The target is the acyl carrier protein of Corticibacter populi.

Target sequence: MTHEQQIRLIAAETMGVPVSEVSDDTQITDWRHMTIINDETCIALQINISASDAAQCRTVGDYIALVRGKR

Starting nanobody, numbered sequentially along the chain: QVQLQESGGGLVQAGSSLRLACAATGSDFLIQSMGWYRQAPGKQRGMVAIISSGGRTNYADSVKGRFTISRDNAKNTVYLQMNSLKPEDTATYYCHAYALPLWSDPPVNYNYWGQGTQVTVSS

Predicted complex (target, then binder):
Amino acid sequence: MTHEQQIRLIAAETMGVPVSEVSDDTQITDWRHMTIINDETCIALQINISASDAAQCRTVGDYIALVRGKR
Amino acid sequence: QVQLQESGGGLVQAGSSLRLACAATGSDFLIQSMGWYRQAPGKQRGMVAIISSGGRTNYADSVKGRFTISRDNAKNTVYLQMNSLKPEDTATYYCHAYALPLWSDPPVNYNYWGQGTQVTVSS
């Protein structure tokens, strides 16, 4: 499973939607969801992204790009 | 505020097992990841194991295959099953929780630490 696929799965699980409904344009409007997505992703990928950096993301695509920049 | 209560430490012989537990209590917080860190005298505190609220885990290489972290989200309790203990595992073990206040805007996560429980493994 690629890192992008893992992030989409984590986002889907957190937001309570099927992963097939998650695209780069999918918005993360609940900041609590964004903090959970970031915590899960950082543990899964063994990376470190601050909650404040993650909070700047508005969409799943924004978050994937942020993660790629930290790898 | 989140309060962490550790239990389960002690003195055991090498090859034995111990199970640590840590219960998180508090109101108006979302508990995210929980975990265990350890510190031996003269050494820096290091990660042993962490577990996300969704059950994803990460382990220090030195404990992989011997230690298992688990959690009970209904009780906000994290456990560390420590098998095949070695003298090198001797340390103070600290519970850690990463928690988000429900009133936070923008999000600010806080790190919470327990008081520590001693694990001593004799040869």
């Amino acid at each position: 499973m690629t890192h992008e696929q893992q992030i989409r799965l984590i986002a889907a699980e957190t937001m309570g939607v099927p992963v097939s409904e998650v695209s780069d344009d999918t918005q993360i409007t609940d900041w609590r969801h964004m903090t959970i997505i970031n915590d899960e992703t950082c543990i899964a990928l063994q990376i470190n992204i601050s909650a404040s950096d993650a909070a700047q993301c508005r969409t799943v695509g924004d978050y994937i790009a942020l993660v790629r920049g930290k790898r | 505020q989140v309060q962490l209560q550790e239990s389960g430490g002690g003195l055991v012989q090498a090859g034995s097992s111990l199970r640590l537990a840590c219960a998180a209590t508090g109101s108006d917080f979302l508990i995210q990841s929980m975990g265990w860190y350890r510190q031996a005298p003269g050494k820096q505190r290091g990660m042993v194991a962490i577990i996300s609220s969704g059950g994803r885990t990460n382990y220090a290489d030195s404990v992989k295959g011997r230690f298992t972290i688990s959690r009970d989200n209904a009780k906000n309790t994290v456990y560390l099953q420590m098998n095949s203990l070695k003298p090198e595992d001797t340390a103070t073990y600290y519970c850690h929780a990463y928690a988000l206040p429900l009133w936070s805007d923008p999000p600010v996560n806080y790190n919470y630490w327990g008081q520590g429980t001693q694990v001593t493994v004799s040869s």

All structures and binding effects below are computed, and however plausible they seem, none has been measured.

## Design 1: R56E

In our computational screen, R56E is predicted to weaken binding sharply. In the starting design, which is the first reference, Arg56 of the binder's CDR2 forms salt bridges with the target's Glu13 and Glu40 and lies against its Ile10. With glutamate here, the model finds no reliable binding pose. The likely cause is charge reversal, which puts a carboxylate where it would face acidic target side chains.

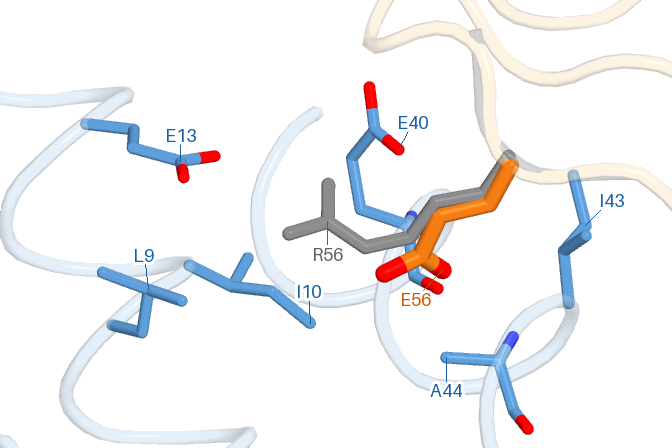
R56E laid onto the reference pose near target Ile10, Glu13 and Glu40, with the old side chain in gray, the new one in orange and target residues in blue. Dashes in these pictures mark polar contacts in a single prediction; the text counts only contacts that most of the models share.

## Design 2: Q32L

Bearing the Q32L swap, the binder is expected to bind the target much less strongly. Gln32, in CDR1, hydrogen-bonds to the target's Thr35 and rests against it, while the leucine variant cannot be placed with confidence. Leucine is of similar size but has no polar side-chain atoms, which suggests that bulk alone is not enough here.

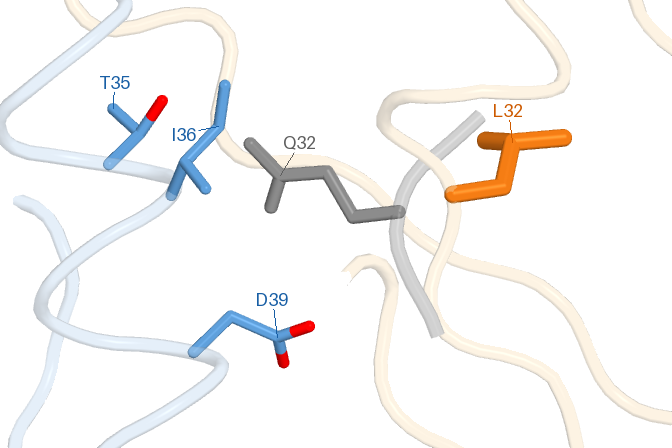
Q32L laid onto the reference pose, beside target Thr35, Ile36 and Asp39.

## Design 3: Y98S

For Y98S, the computed effect on complex formation is essentially nil. Tyr98, in CDR3, only grazes the target's Asp39, and serine makes no lasting contact. Elsewhere, the binder's Gln32 gains a hydrogen bond to the backbone of target Thr35, and its Ile50 meets target Ile43. The ring seems to contribute little in this pose. The reference keeps its tyrosine.

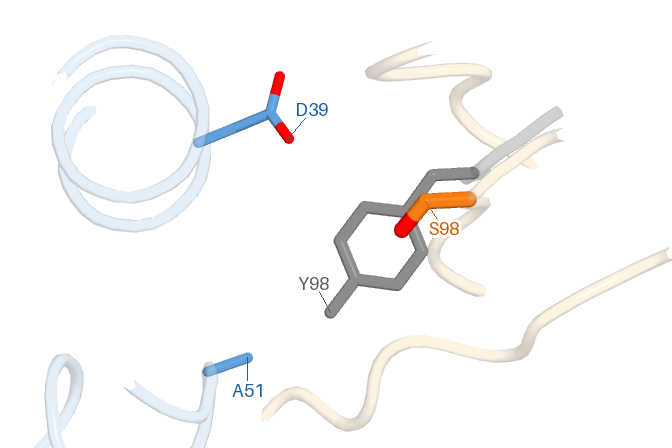
Y98S, shown with target Asp39 and Ala51.

## Design 4: L100Q

Consider L100Q. Relative to the reference, the predicted affinity is lowered. Leu100, in CDR3, sits against the target's Trp31 and Thr35, and with glutamine the pose becomes uncertain. An indole ring and a threonine methyl group suit a nonpolar partner. An amide there would probably give up water without finding hydrogen bonds to replace it.

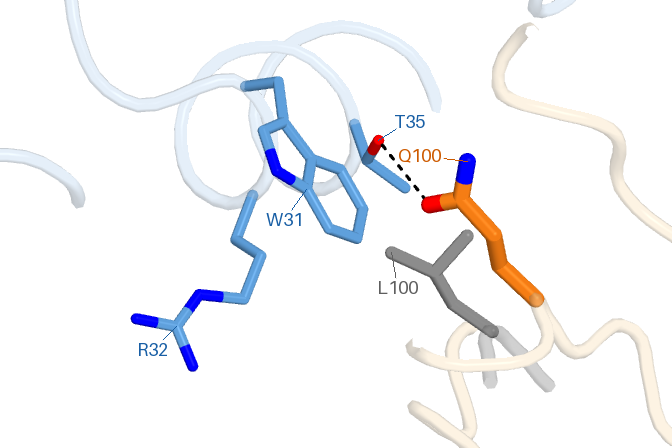
L100Q, shown with target Trp31, Arg32 and Thr35.

## Design 5: Q32W

In terms of modelled binding, the Q32W variant is severely impaired. The binder's Gln32 offers target Thr35 both a hydrogen bond and close packing, whereas the tryptophan variant settles into no dependable pose. A large, rigid ring fares no better than leucine did, so the position may need a slim side chain with a polar tip.

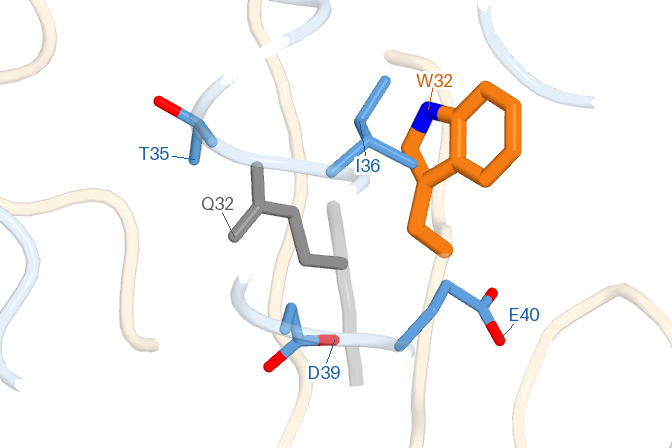
Q32W, shown with target Thr35, Ile36, Asp39 and Glu40.

## Design 6: R56T

The screen predicts that R56T weakens binding. Threonine is too short and lacks the charge to reproduce the salt bridges from Arg56 to target Glu13 and Glu40, and no convincing pose emerges. The penalty is milder than with glutamate, but it suggests that losing the arginine is costly even when no repelling charge is added.

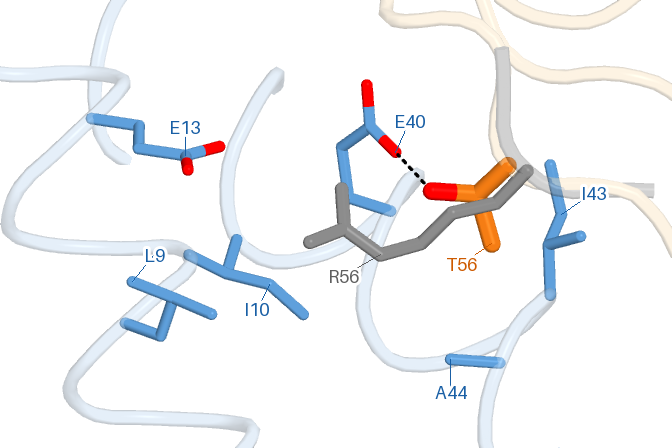
R56T, shown with target Ile10, Glu13 and Glu40.

## Design 7: R56L

With the R56L swap, the binder is predicted to hold the target less tightly. Leucine could in principle mimic the way the arginine's aliphatic stem leans on target Ile10, but it offers nothing to Glu13 or Glu40. The complex is again poorly defined, so nonpolar character does not appear to substitute for a long, positive side chain. The starting design remains the reference.

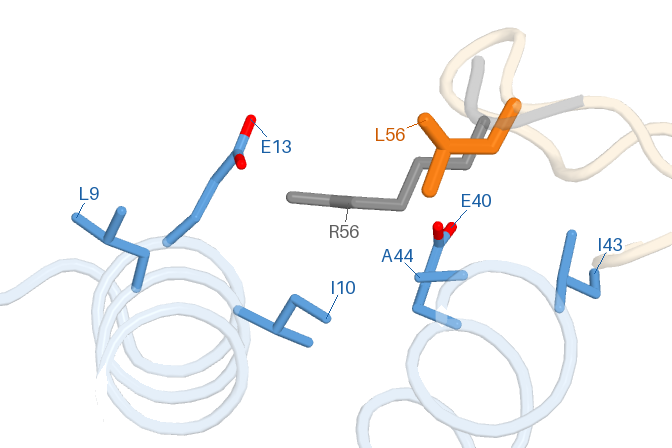
R56L, shown with target Ile10, Glu13, Glu40 and Ile43.

## Design 8: N58R

The modelled consequence of N58R for complex formation is a large gain. Asn58, in CDR2, hydrogen-bonds to the target's Gln46 and packs against it. Arginine keeps the packing and instead hydrogen-bonds to Asn48, further along the same target loop. The binder's Ile50 also closes on target Ile43, and its Tyr98 on target Asp39.

Arginine's reach and its several hydrogen-bond donors plausibly suit this polar loop, and the added charge may complement a generally acidic surface. This design becomes the reference.

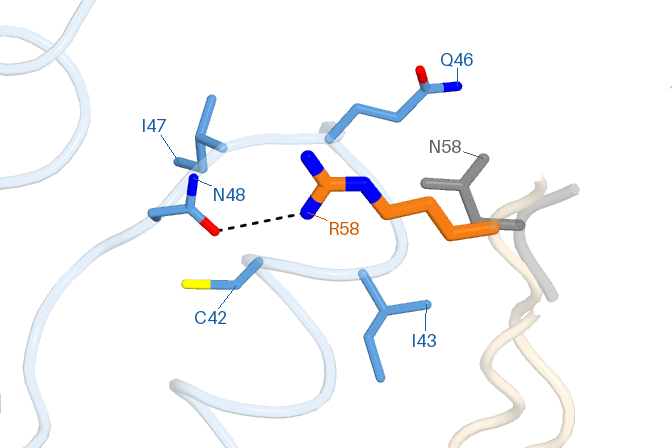
N58R, shown with target Ile43, Gln46, Ile47 and Asn48.

## Design 9: Q32N

Take Q32N next. Compared with the new reference, its computed affinity is lower. The binder's Gln32 hydrogen-bonds to target Thr35 and packs against Thr35 and Ile36. Asparagine bonds to the Thr35 backbone and lies against Asp39 instead. The binder's Leu30 picks up target Arg32, but its Tyr98 loses Asp39.

Asparagine keeps the amide and still gives a defined pose, unlike leucine or tryptophan. Being a methylene shorter, it apparently cannot match glutamine's packing. Gln32 stays.

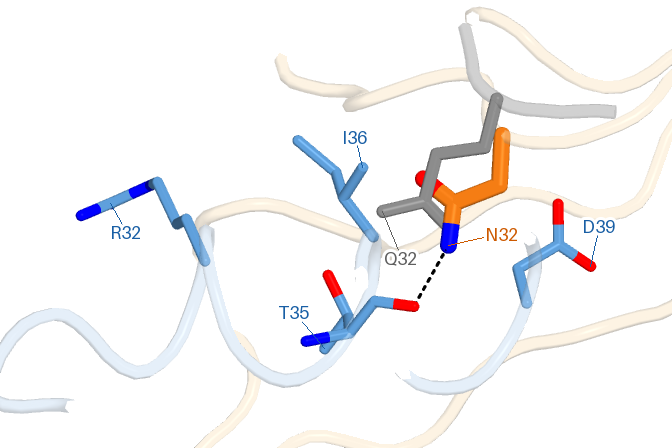
Q32N, shown with target Arg32, Thr35, Ile36 and Asp39.

## Design 10: S52R

Predicted binding is badly impaired in the S52R variant. Ser52, in CDR2, hydrogen-bonds to the target's Glu40, and with arginine there is no trustworthy pose. A positive charge next to a glutamate looks attractive, but a serine that reaches its partner must already sit close to the target. There is probably no room for so long a side chain.

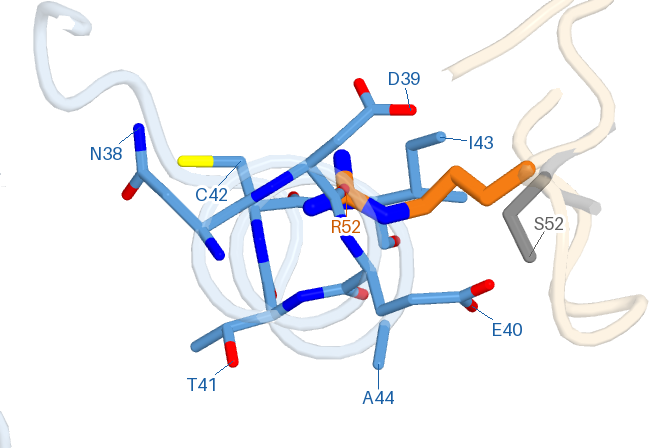
S52R laid onto the reference pose, near target Asp39, Glu40 and Ile43.

## Design 11: S52Y

In the screen, S52Y is predicted to weaken binding greatly. Tyrosine has a hydroxyl, as serine does, but carries it at the far end of a ring, poorly placed to repeat the bond to target Glu40. The model cannot settle on a complex. Together with the arginine result, this points to a size limit at position 52.

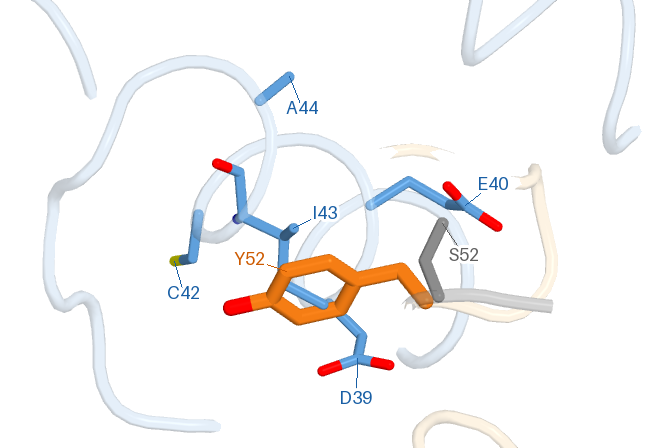
S52Y laid onto the reference pose, near target Asp39, Glu40 and Ile43.

## Design 12: S52T and G54K

Carrying both S52T and G54K, the binder is expected to bind more strongly. In CDR2, Thr52 preserves the hydrogen bond to target Glu40 and adds packing against Glu40 and Ile43. Lys54 retains the backbone hydrogen bond that glycine made to Glu40 and lays its side chain against that residue.

Other contacts shift too. The binder's Arg58 reaches target Ile43, Tyr98 reaches Thr35 and Pro101 reaches Trp31. Meanwhile the binder's Leu30 leaves target Ile36, and its Gln32 lets go of Thr35.

Threonine's extra methyl seems small enough to fit, and lysine brings positive charge to an acidic patch. Neither swap is tested alone, so the credit cannot be divided. Both pass into the new reference.

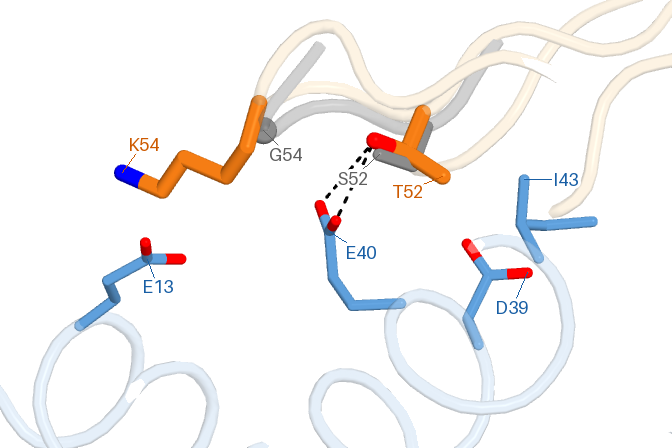
S52T and G54K, shown with target Glu13, Asp39, Glu40 and Ile43.

## Design 13: L30W

For L30W, the predicted effect on the complex is a heavy loss. Leu30, in CDR1, only brushes the target's Arg32, while tryptophan packs against both Arg32 and Ile36. The binder's Gln32 returns to target Thr35, and its Pro107 gains Ala55. However, the contacts just acquired by Arg58, Tyr98 and Pro101 disappear.

The ring may win local contact by shifting the binder away from a better overall fit, though the contacts do not fully explain so large a drop. Leu30 is retained.

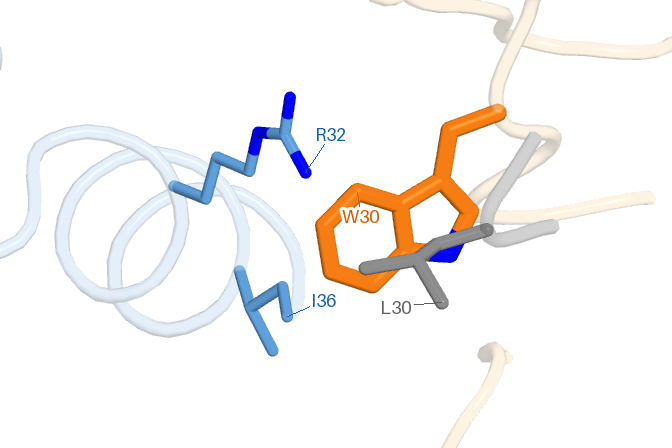
L30W, shown with target Arg32 and Ile36.

## Design 14: R56G

Consider R56G. Against the reference, modelled affinity is greatly reduced. Arg56 now packs against target Ile10 and Ala44 while bridging to Glu13 and Glu40. Glycine removes the whole side chain and may also loosen CDR2, and no reliable pose remains. Even with Lys54 nearby, the arginine appears to be needed.

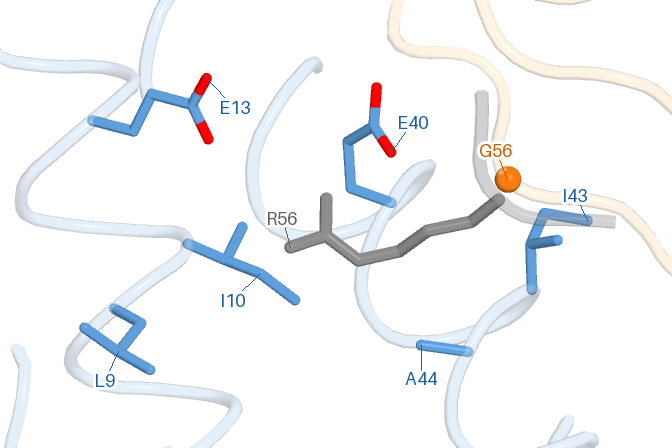
R56G, shown with target Ile10, Glu13, Glu40 and Ala44.

## Design 15: P106R

By prediction, binding is improved in the P106R variant. Pro106, in CDR3, rests on the target's Trp31, and arginine does the same. In CDR1, Leu30 regains target Ile36 and Gln32 now packs against and hydrogen-bonds to target Asp39, while Ser33 loses its backbone bond to Asp39.

Arginine can lie favorably along an aromatic ring, and replacing proline may let the loop relax. Since its target partner is unchanged, the contacts leave the source of the gain unclear. This design becomes the reference.

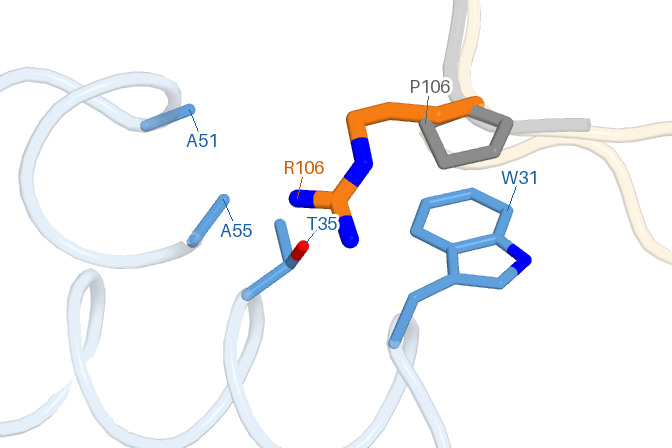
P106R, shown with target Trp31, Thr35, Ala51 and Ala55.

## Design 16: Y98W

Our screen predicts that Y98W weakens binding substantially. Tyr98 by now packs against target Thr35 and Asp39. Tryptophan keeps that packing and adds a hydrogen bond to Asp39, and the binder's Leu100 gains target Ile36. Yet the binder's Gln32 loses its hold on Asp39, and its Leu30 loses Ile36.

The larger ring may compete with CDR1 for the same stretch of target helix. Serine was tolerated here in the starting design, so excess bulk is a likelier explanation than a strict need for tyrosine. Tyr98 stays.

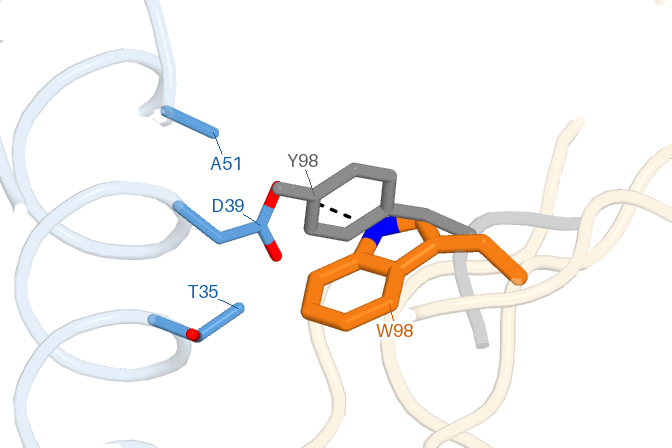
Y98W, shown with target Thr35, Asp39 and Ala51.

## Design 17: R56L

Bearing R56L, this time on the current reference, the binder is predicted to bind far less strongly. Arg56 still lies against target Ile10 and pairs with Glu13 and Glu40, and leucine once more leaves the pose unresolved. The swaps accepted since design 7 add positive charge without rescuing it, which suggests that the placement of this charge matters beyond the binder's net charge.

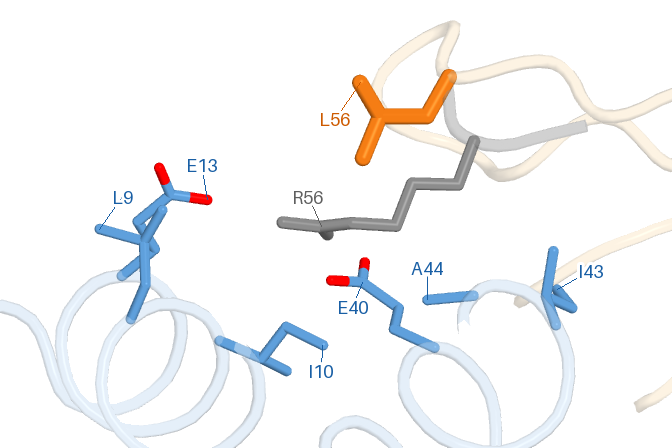
R56L in the later background, shown with target Ile10, Glu13 and Glu40.

## Design 18: S53Y

The computed consequence of S53Y for complex formation is a large loss. Ser53, in CDR2, makes only glancing contact with target Glu40, and tyrosine does no more. The binder's Ser33 recovers its backbone bond to target Asp39, and Pro107 gains Ala55. But the binder's Gln32 loses its hydrogen bonds to Asp39 and Glu40, and Tyr98 slips off Thr35. The ring seems to disturb neighboring loops while earning nothing itself, and the swap is dropped.

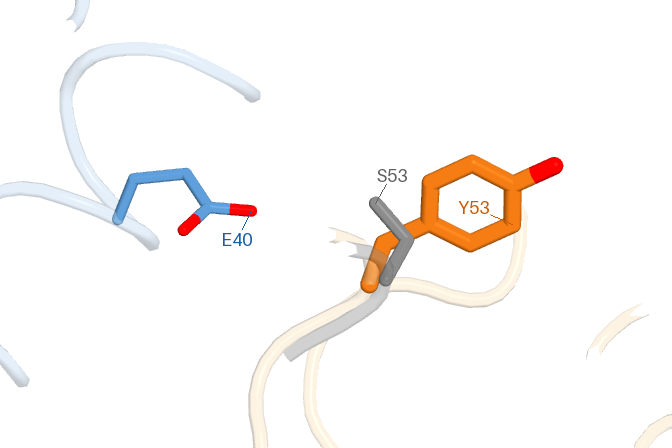
S53Y, shown with target Glu40.

## The resulting binder

The best overall is design 15, which carries S52T, G54K, N58R and P106R. It is predicted to bind far more strongly than the starting nanobody, with a confidently modelled interface.

Final sequence: QVQLQESGGGLVQAGSSLRLACAATGSDFLIQSMGWYRQAPGKQRGMVAIITSKGRTRYADSVKGRFTISRDNAKNTVYLQMNSLKPEDTATYYCHAYALPLWSDRPVNYNYWGQGTQVTVSS

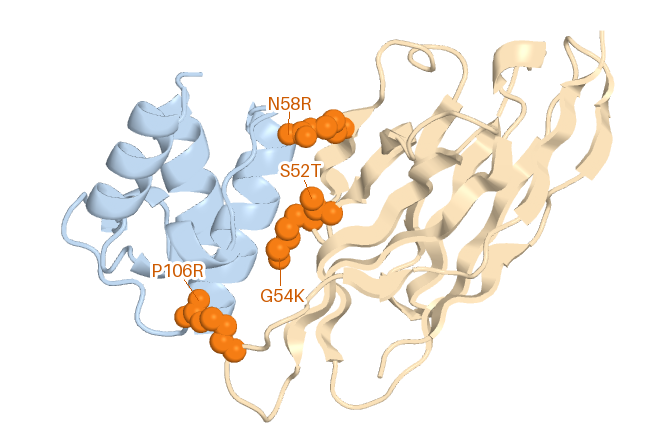
The whole final complex, with the target in pale blue, the binder in pale orange and the side chains that differ from the start as orange spheres.

## What this target wants

The predictions favor a binder whose CDR2 meets the target's acidic patch with well-placed positive charge and small polar groups. Arg56 pairs with target Glu13 and Glu40, and every replacement tried there is predicted to weaken binding. Position 52 suits a small hydroxyl side chain bonded to Glu40, with Thr52 and Lys54 favored as a pair. Position 58 benefits from the reach of arginine, which in the final model packs against target Ile43 and Gln46 and bonds to the backbone of Cys42 and Ile47.

In CDR1, the models favor glutamine at position 32, long and polar enough to bond to target Asp39 and Glu40 while resting on Ile36. The binder's Ser33 also bonds to Asp39, and its Leu30 lies against Ile36.

CDR3 covers the target's Trp31 and Thr35. The predictions prefer nonpolar leucine to glutamine at position 100, and arginine to proline at 106. The binder's Pro101, Pro107 and Tyr110 also lie on Trp31, and the backbone of residues 101, 102 and 104 bonds to target Arg32, though none of these positions is varied.

The predictions argue against acidic or neutral replacements at binder position 56, shorter or nonpolar ones at 32, long or bulky ones at 52, and larger rings at 30, 53 and 98. Extra contact at one position does not help when it comes at the expense of the fit of the neighboring loops.